# Swaps in an antibody Fv against a Rhodanobacter DUF2188 protein

The target was a DUF2188 domain-containing protein from Rhodanobacter, possibly a single domain of it. Every structure here was predicted and every binding outcome scored from those models, with nothing measured.

Target: MMVYTVKQNESGLWCIRTMSATLADGLQLGAAIRQARDAARAEHLESGLVTRVEMHGADVIVPLAHYQASQDTWTGATA

Starting Fv: VH: QITLKESGPTLVKPTQTLTLTCTFSGFSHSTRRILFSWIRQPPGKALEWLALILGNEQLDNNPSLKSRLTVTKDTSKNQVVLTMTNMDPVDTATYYCARMYSILYAGYWGQGTLVTVSS VL: DIQMTQSPSSLSTSVGDRVTITCRASQGVDEDLAWYQQKPGKAPKLLIYEASDLHSGVASRFSGSGSGTDFTFTISSLQPEDVATYFCQQVLYNPFTFGQGTKLEIK

Predicted starting complex, target first:
Amino acid sequence: MMVYTVKQNESGLWCIRTMSATLADGLQLGAAIRQARDAARAEHLESGLVTRVEMHGADVIVPLAHYQASQDTWTGATA
Amino acid sequence: QITLKESGPTLVKPTQTLTLTCTFSGFSHSTRRILFSWIRQPPGKALEWLALILGNEQLDNNPSLKSRLTVTKDTSKNQVVLTMTNMDPVDTATYYCARMYSILYAGYWGQGTLVTVSS
Amino acid sequence: DIQMTQSPSSLSTSVGDRVTITCRASQGVDEDLAWYQQKPGKAPKLLIYEASDLHSGVASRFSGSGSGTDFTFTISSLQPEDVATYFCQQVLYNPFTFGQGTKLEIK
């Protein structure tokens, strides 16, 4: 499973990270969310891995997207 | 049913600090992961974004107002609080709190409260 | 700041007519656009998010389309309760700016 993290830096701009790399930085929040979702979806389609997107606050994590083998769903939480 | 209600003074003098409270209810679970925002509307004018809050952390406040705004959240009281310093007549507006949907869309709004800034 | 320009600024038409309102962004905002309805003395109500998706409980006569800089909001058959001012908002770049509004009235 691969997790894409959207997180704000000290300058107030946003970055997209995985465990292994920073994929983008210097983003506005809306752009960061869109790019992270696109990257997670593209990775899932290419590799078949389960992928997720999370927004990280200081003490809280907000799930944004989840892509899994059975079918892409808007909300993995609708079940 | 989600409800939000803004409360606070309706008249403020120039240079004073405004404090508005948004009281929310109708959530079945913790609101820790729910984003709230403040948005205002001057009479007869367009809506203006003020602030976004997640947990106790302010996100993406309006850059032109950032130095004057503080937003806090008290989950135990089900409240989001806006503090705005150095009020001026141009700050006269109806102030709304909102619960966000899909992060950046204001899905549920309070009724609003008109704040007049006048000598 | 991204300017959001709506057209027309006001509109008067008949019940049952098709209504079209446009919103133009001063630079590209992808599909990160909302449409709101605001009736006099009331808070805005979210109708459309992500340019084309209906918010929960919104009537199917409302629709949105477009991407980039040019967006369209449509009411397929105007109802009396649709008398309101309609606003677009972009949510890609902070500050998340709103359009000036389009006032819709019935003849």

Binder residues carry H: for the heavy chain or L: for the light, and target residues have no prefix. Numbering runs sequentially along each chain, without an antibody scheme.

The starting design straddled a helix and neighbouring strands. On the helix, L:Glu31 and L:Asp32 formed salt bridges with Arg34, and L:Glu50 paired with Arg37. From CDR-H3, H:Ile103 and H:Leu104 covered a hydrophobic patch of Leu29, Ile33, Met55 and Leu64. CDR-H1 and CDR-H2 lay along the stretch from Met55 to Val62, while CDR-L3 met Gln28, Gly30 and Ala31. This design was the first incumbent, the running best against which a new design was judged.

## 1. H:Asp60, L:Leu92 and L:Asn94

The first design changed H:aspartate 60 to tryptophan, L:leucine 92 to glutamine and L:asparagine 94 to histidine. The aspartate had hydrogen-bonded to Trp14 and touched Leu29, the leucine had rested on Gly30 and Ala31, and the asparagine's backbone had bonded to Gln28.

Predicted binding was about the same. H:Trp60 found no lasting partner, L:Gln92 made backbone hydrogen bonds with Gly30 and Ala31, and L:His94 kept the Gln28 bond. Gains may have offset losses.

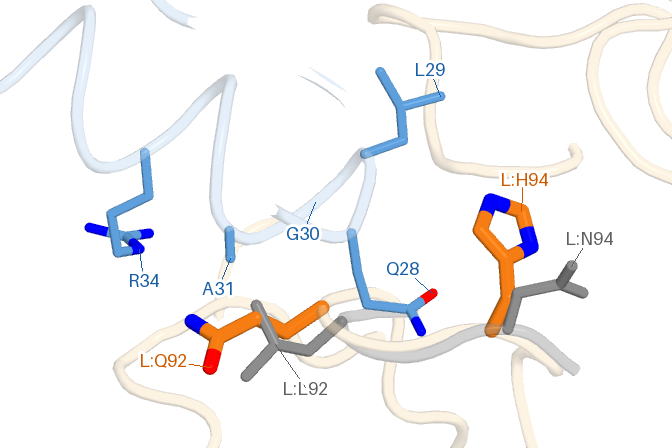
L:leucine 92 to glutamine and L:asparagine 94 to histidine near Gln28, Gly30 and Ala31, with old side chains gray, new ones orange and target residues blue. Dashes in these pictures mark polar contacts in a single prediction; the text counts only contacts that most of the models share.

## 2. L:Leu92

A single swap took L:leucine 92 to arginine, beside Gly30 and Ala31. Predicted affinity held level. The arginine still leaned on Ala31 but brought positive charge near Arg34, a repulsion that the nearby light-chain acids perhaps softened.

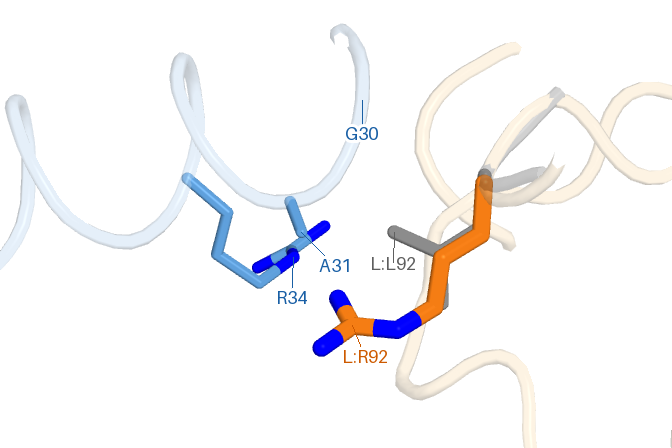
L:leucine 92 to arginine beside Gly30, Ala31 and Arg34.

## 3. H:Arg33

Changing H:arginine 33 to aspartate removed a side chain that lay against Val60 and hydrogen-bonded to the Ile61 backbone. The design tied with the incumbent by the score. The short aspartate only grazed Val60, Ile61 and Val62, suggesting that the arginine's contacts had contributed little.

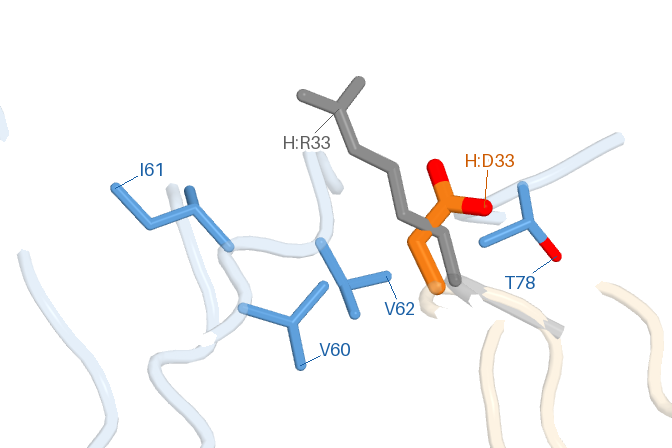
H:arginine 33 to aspartate beside Val60, Ile61 and Val62.

## 4. H:Arg33, H:Phe36 and L:Asp53

The swap of H:arginine 33 to aspartate returned alongside H:phenylalanine 36 to valine and L:aspartate 53 to glutamate. Only the arginine had consistently touched the target, at Val60 and Ile61.

Again, predicted binding hardly moved. H:Asp33 skimmed the strand, the other two positions stayed unengaged, and the H:Leu59 backbone gained a hydrogen bond to Gln8. These side chains appeared to be peripheral.

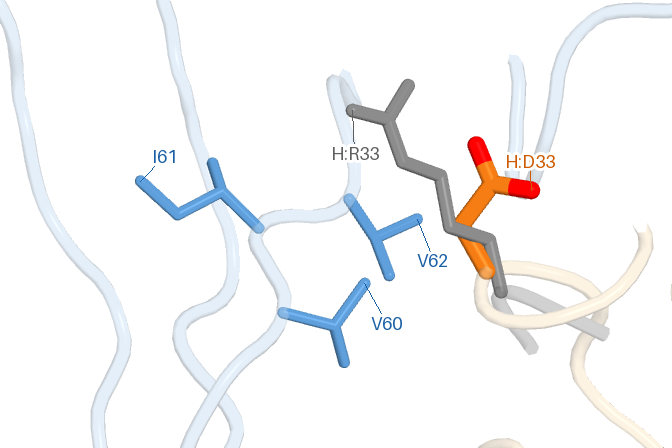
H:arginine 33 to aspartate, shown with Val60, Ile61 and Val62.

## 5. H:Leu35, H:Ile103 and H:Leu104

This design combined H:leucine 35 to aspartate, H:isoleucine 103 to valine and H:leucine 104 to phenylalanine. H:Leu35 had contacted Met55; H:Ile103 had covered Ile33, Met55 and Leu64; and H:Leu104 had met Leu29 and Ile33.

Predicted binding was far weaker. The Fv could not be placed reliably, so no new contacts could be read. Burying a charge beside Met55 or reshaping the hydrophobic CDR-H3 tip could each have been costly, but the effects were not separable.

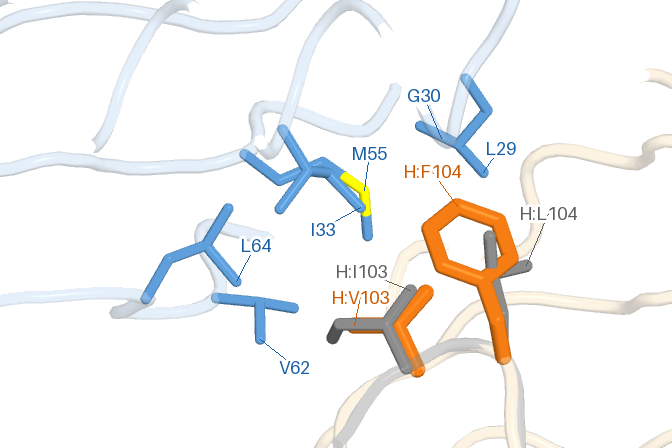
H:isoleucine 103 to valine and H:leucine 104 to phenylalanine, overlaid on the earlier design's pose near Leu29, Ile33, Met55 and Leu64.

## 6. H:Arg32

Swapping H:arginine 32 to glycine deleted a side chain that bonded to the Asp59 backbone and rested on Val60. Predicted affinity was essentially unchanged. Glycine kept only a faint touch on Val60, so this arginine also seemed dispensable.

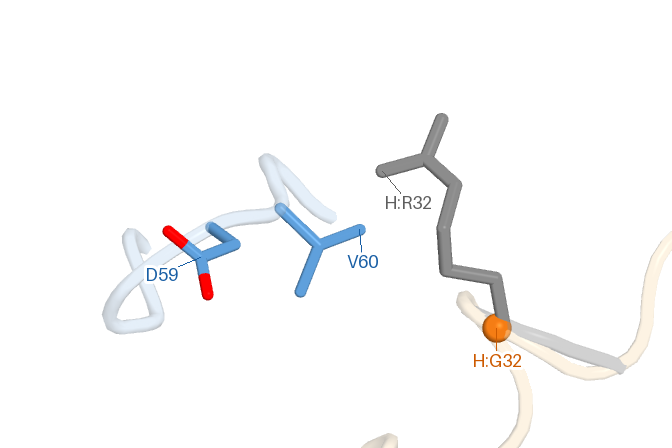
H:arginine 32 to glycine near Asp59 and Val60.

## 7. H:Glu57, L:Tyr49 and L:Tyr93

The swaps were H:glutamate 57 to glutamine, L:tyrosine 49 to isoleucine and L:tyrosine 93 to asparagine. The glutamate had touched Gly57 and bonded to the Ala58 backbone, L:Tyr93 had lain against Gln28, and the framework residue L:Tyr49 had no regular target contact.

Predicted binding was stronger, and this design became the incumbent. H:Gln57 retained the glutamate's contacts and added packing against Ala58, L:Asn93 stayed on Gln28, and L:Ile49 remained unengaged. A neutral amide might suit a loop bearing Asp59, but no swap could be credited individually.

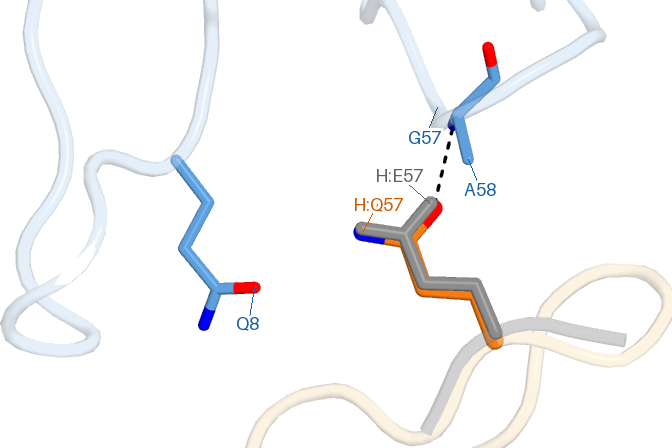
H:glutamate 57 to glutamine near Gln8, Gly57 and Ala58.

## 8. H:Arg32, H:Gln57 and L:Val91

Next came H:arginine 32 to serine, H:glutamine 57 to glutamate and L:valine 91 to threonine. The arginine had engaged Asp59 and Val60, the glutamine Gly57 and Ala58, and the valine had just brushed Gly30.

By the score, the design was on a par with the incumbent. H:Ser32 lost the Asp59 bond, while H:Glu57 and L:Thr91 reproduced their predecessors' contacts. That cast doubt on charge removal at H:57 as the sole explanation for design 7.

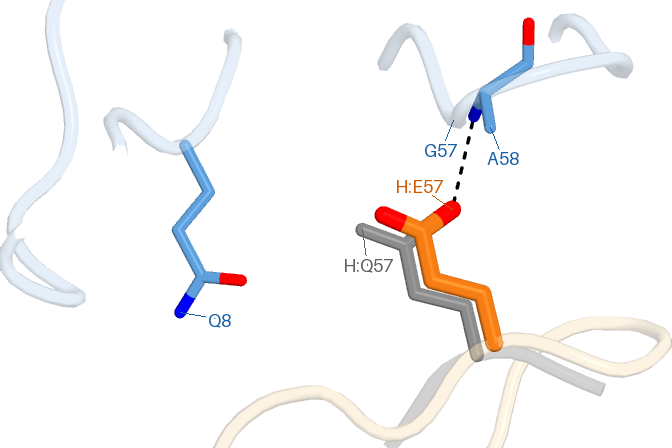
H:glutamine 57 to glutamate near Gln8, Gly57 and Ala58.

## 9. L:Asn93

Changing L:asparagine 93 to tyrosine restored the starting residue against Gln28. Predicted affinity stayed similar, and the incumbent kept asparagine. The ring also packed against Gln28; H:Gln57 gained a hydrogen bond to Gln8 while L:Leu92 lost its backbone bond with Gly30, possibly an even trade.

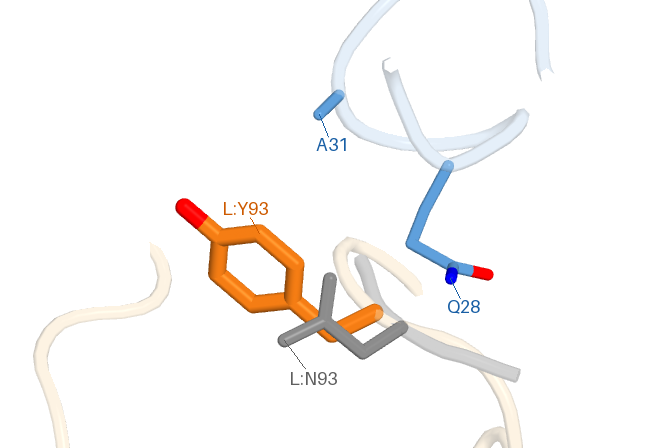
L:asparagine 93 to tyrosine beside Gln28 and Ala31.

## 10. H:Ile103

In CDR-H3, H:isoleucine 103 to proline altered a contact with Ile33, Met55 and Leu64. The design was superior by the score and took over as incumbent.

Proline held Ile33 and Leu64 but released Met55, and H:Leu35 now reached Val62. Because its ring restricts the backbone while remaining nonpolar, proline may have steadied the loop in a shape that fitted the patch.

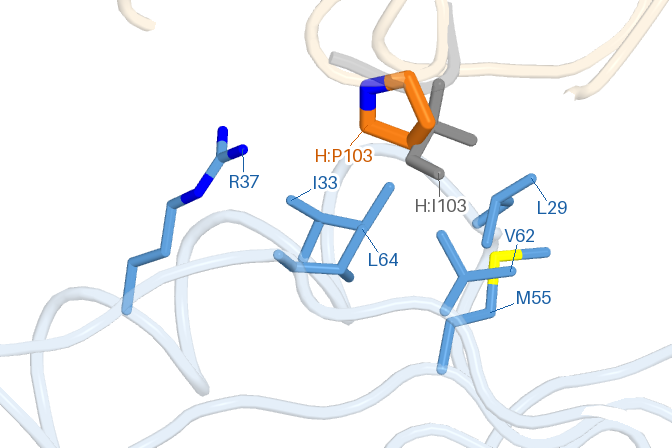
H:isoleucine 103 to proline among Ile33, Met55, Val62 and Leu64.

## 11. L:Asn93

With H:Pro103 in place, L:asparagine 93 to tyrosine was tried again at the Gln28 contact. Predicted affinity was higher, and the tyrosine was carried forward in the new incumbent.

The ring only brushed Gln28 and Ala31. Elsewhere, L:Glu50 gained a salt bridge with Arg34, while H:Asp60 left Leu29 and L:Leu92 lost its Gly30 bond. Given the tie in design 9, the benefit probably depended on the proline and arose indirectly.

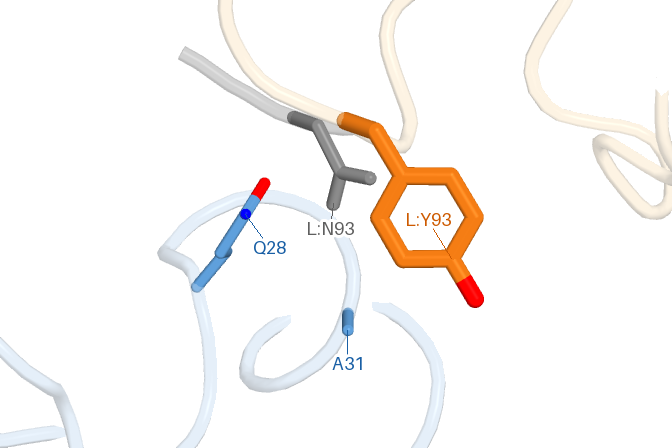
L:asparagine 93 to tyrosine, shown with Gln28 and Ala31.

## 12. H:Leu35, L:Asp30 and L:Leu92

This design took H:leucine 35 to arginine, L:aspartate 30 to glutamate and L:leucine 92 to asparagine. H:Leu35 had sat on Met55 and Val62, and L:Asp30 had grazed Arg34. L:Leu92 had packed against Ala31 and Arg34, with a backbone bond to Ala31.

Predicted affinity was far lower, and the pose moved. H:Arg35 merely skimmed Leu23, L:Glu30 made only faint helix contacts, L:Asn92 bonded to the Gln28 backbone, and L:Glu50 lost Arg34. As in design 5, a charge at H:35 facing nonpolar residues was a plausible but unisolated cause.

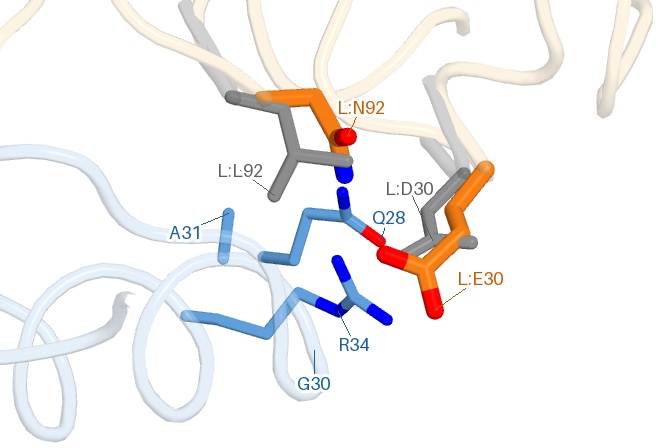
L:leucine 92 to asparagine and L:aspartate 30 to glutamate near Gln28, Ala31 and Arg34, with the old binder overlaid on the new pose.

## 13. H:Ser30

The swap of H:serine 30 to aspartate involved a residue with no persistent target contact. It left predicted binding much as before. Aspartate likewise found no partner, and contacts lost nearby, including the bond from H:Arg33 to Ile61, apparently mattered little or were offset by a new bond from H:Gln57 to Gln8.

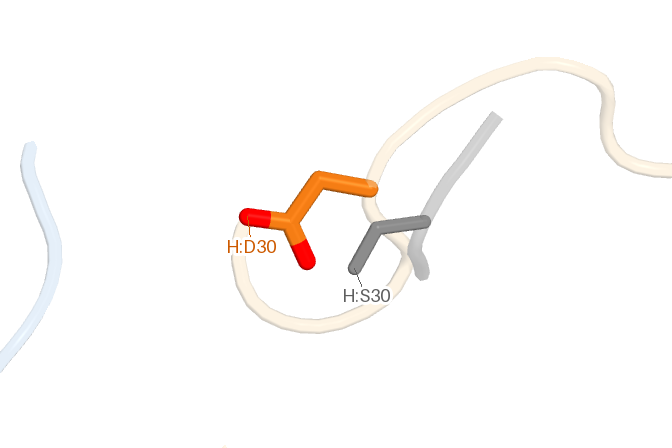
H:serine 30 to aspartate, with no target residue near enough to draw.

## 14. L:Ile49

Reverting L:isoleucine 49 to tyrosine changed a framework position that had not engaged the target. The two designs were comparable by the score, so isoleucine stayed. Tyrosine made no stable contact either, which suggested that the choice mattered little in this background.

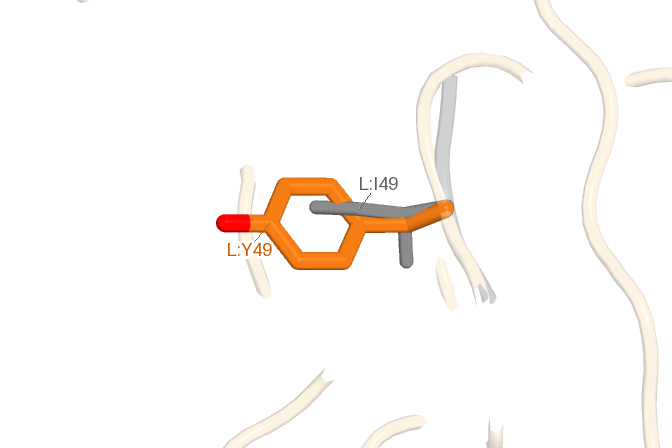
L:isoleucine 49 to tyrosine, with no target residue in drawing range.

## 15. H:Arg32, L:Asp30 and L:Leu92

Here the swaps were H:arginine 32 to tyrosine, L:aspartate 30 to isoleucine and L:leucine 92 to phenylalanine. The arginine had met Asp59 and Val60, the aspartate had lightly touched Arg34, and the leucine had covered Ala31 and Arg34.

The design was far inferior by the score. Yet H:Tyr32 hydrogen-bonded to Asp59, L:Ile30 packed against Arg34, and L:Phe92 kept Ala31, although H:Arg33 lost its Ile61 bond. These contacts did not explain so large a drop; less negative charge near Arg34 or extra bulk against the helix may have contributed.

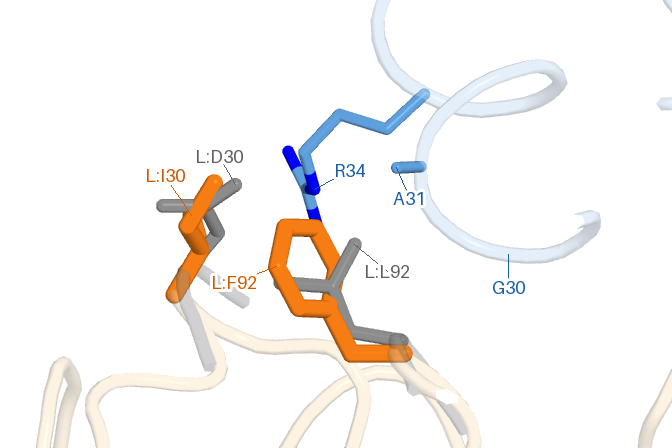
L:leucine 92 to phenylalanine and L:aspartate 30 to isoleucine beside Gly30, Ala31 and Arg34.

## 16. H:Leu104

A lone swap, H:leucine 104 to isoleucine, changed the side chain resting on Leu29 and Ile33. Predicted binding was weaker. Isoleucine touched the same residues, but the salt bridge from L:Glu50 to Arg34 disappeared. Branching closer to the backbone may have altered how the helix sat against both chains.

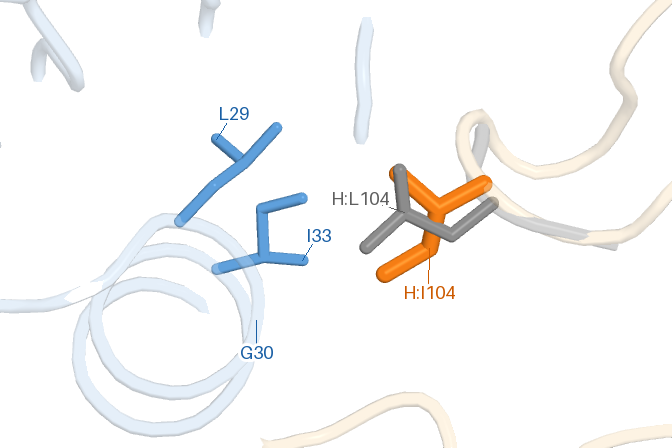
H:leucine 104 to isoleucine beside Leu29, Gly30 and Ile33.

## 17. H:Arg33, H:Leu54 and H:Ser102

This design joined H:arginine 33 to lysine, H:leucine 54 to phenylalanine and H:serine 102 to histidine. The arginine had engaged Val60 and Ile61, the leucine had lain on Val60 and Val62, and the serine had hydrogen-bonded to Arg37 through both backbone and side chain.

Predicted affinity showed no clear change. H:Phe54 spread onto Met55 and Gly57, H:Lys33 kept only Val60, and H:His102 exchanged Arg37 for Trp74. Broader packing may have compensated for lost hydrogen bonds.

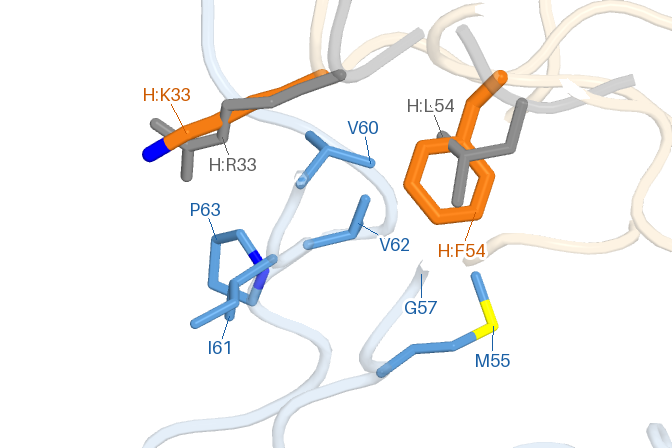
H:leucine 54 to phenylalanine and H:arginine 33 to lysine near Met55, Gly57, Val60 and Val62.

## The overall best and what the target wants

Design 11 finished as the best, with a confidently modelled interface and far stronger predicted binding than the start. It differed by H:glutamate 57 to glutamine, H:isoleucine 103 to proline and L:tyrosine 49 to isoleucine.

Final Fv: VH: QITLKESGPTLVKPTQTLTLTCTFSGFSHSTRRILFSWIRQPPGKALEWLALILGNQQLDNNPSLKSRLTVTKDTSKNQVVLTMTNMDPVDTATYYCARMYSPLYAGYWGQGTLVTVSS VL: DIQMTQSPSSLSTSVGDRVTITCRASQGVDEDLAWYQQKPGKAPKLLIIEASDLHSGVASRFSGSGSGTDFTFTISSLQPEDVATYFCQQVLYNPFTFGQGTKLEIK

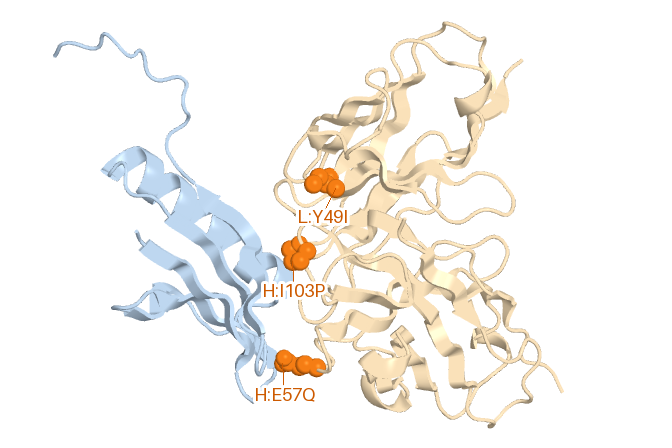
The final complex, with the target pale blue, the binder pale orange and side chains that differ from the start as orange spheres.

The predictions favored a closely fitted nonpolar centre: proline at H:103 against Ile33 and Leu64, leucine at H:104 against Leu29 and Ile33, and leucine at H:35 against Met55 and Val62. Beside it, the best design kept acids at L:31, L:32 and L:50 facing Arg34 and Arg37, although these were never swapped. Tyrosine at L:93 was favored only once the proline was present. The rim was more permissive, tolerating small residues at H:32, either charge at H:33, and glutamine or arginine at L:92.

The clearest single swap to avoid was isoleucine at H:104. The predictions also strongly disfavored the combinations that put a charge at H:35, and the one that joined H:Tyr32, L:Ile30 and L:Phe92, though no individual swap in those designs could be assigned the blame.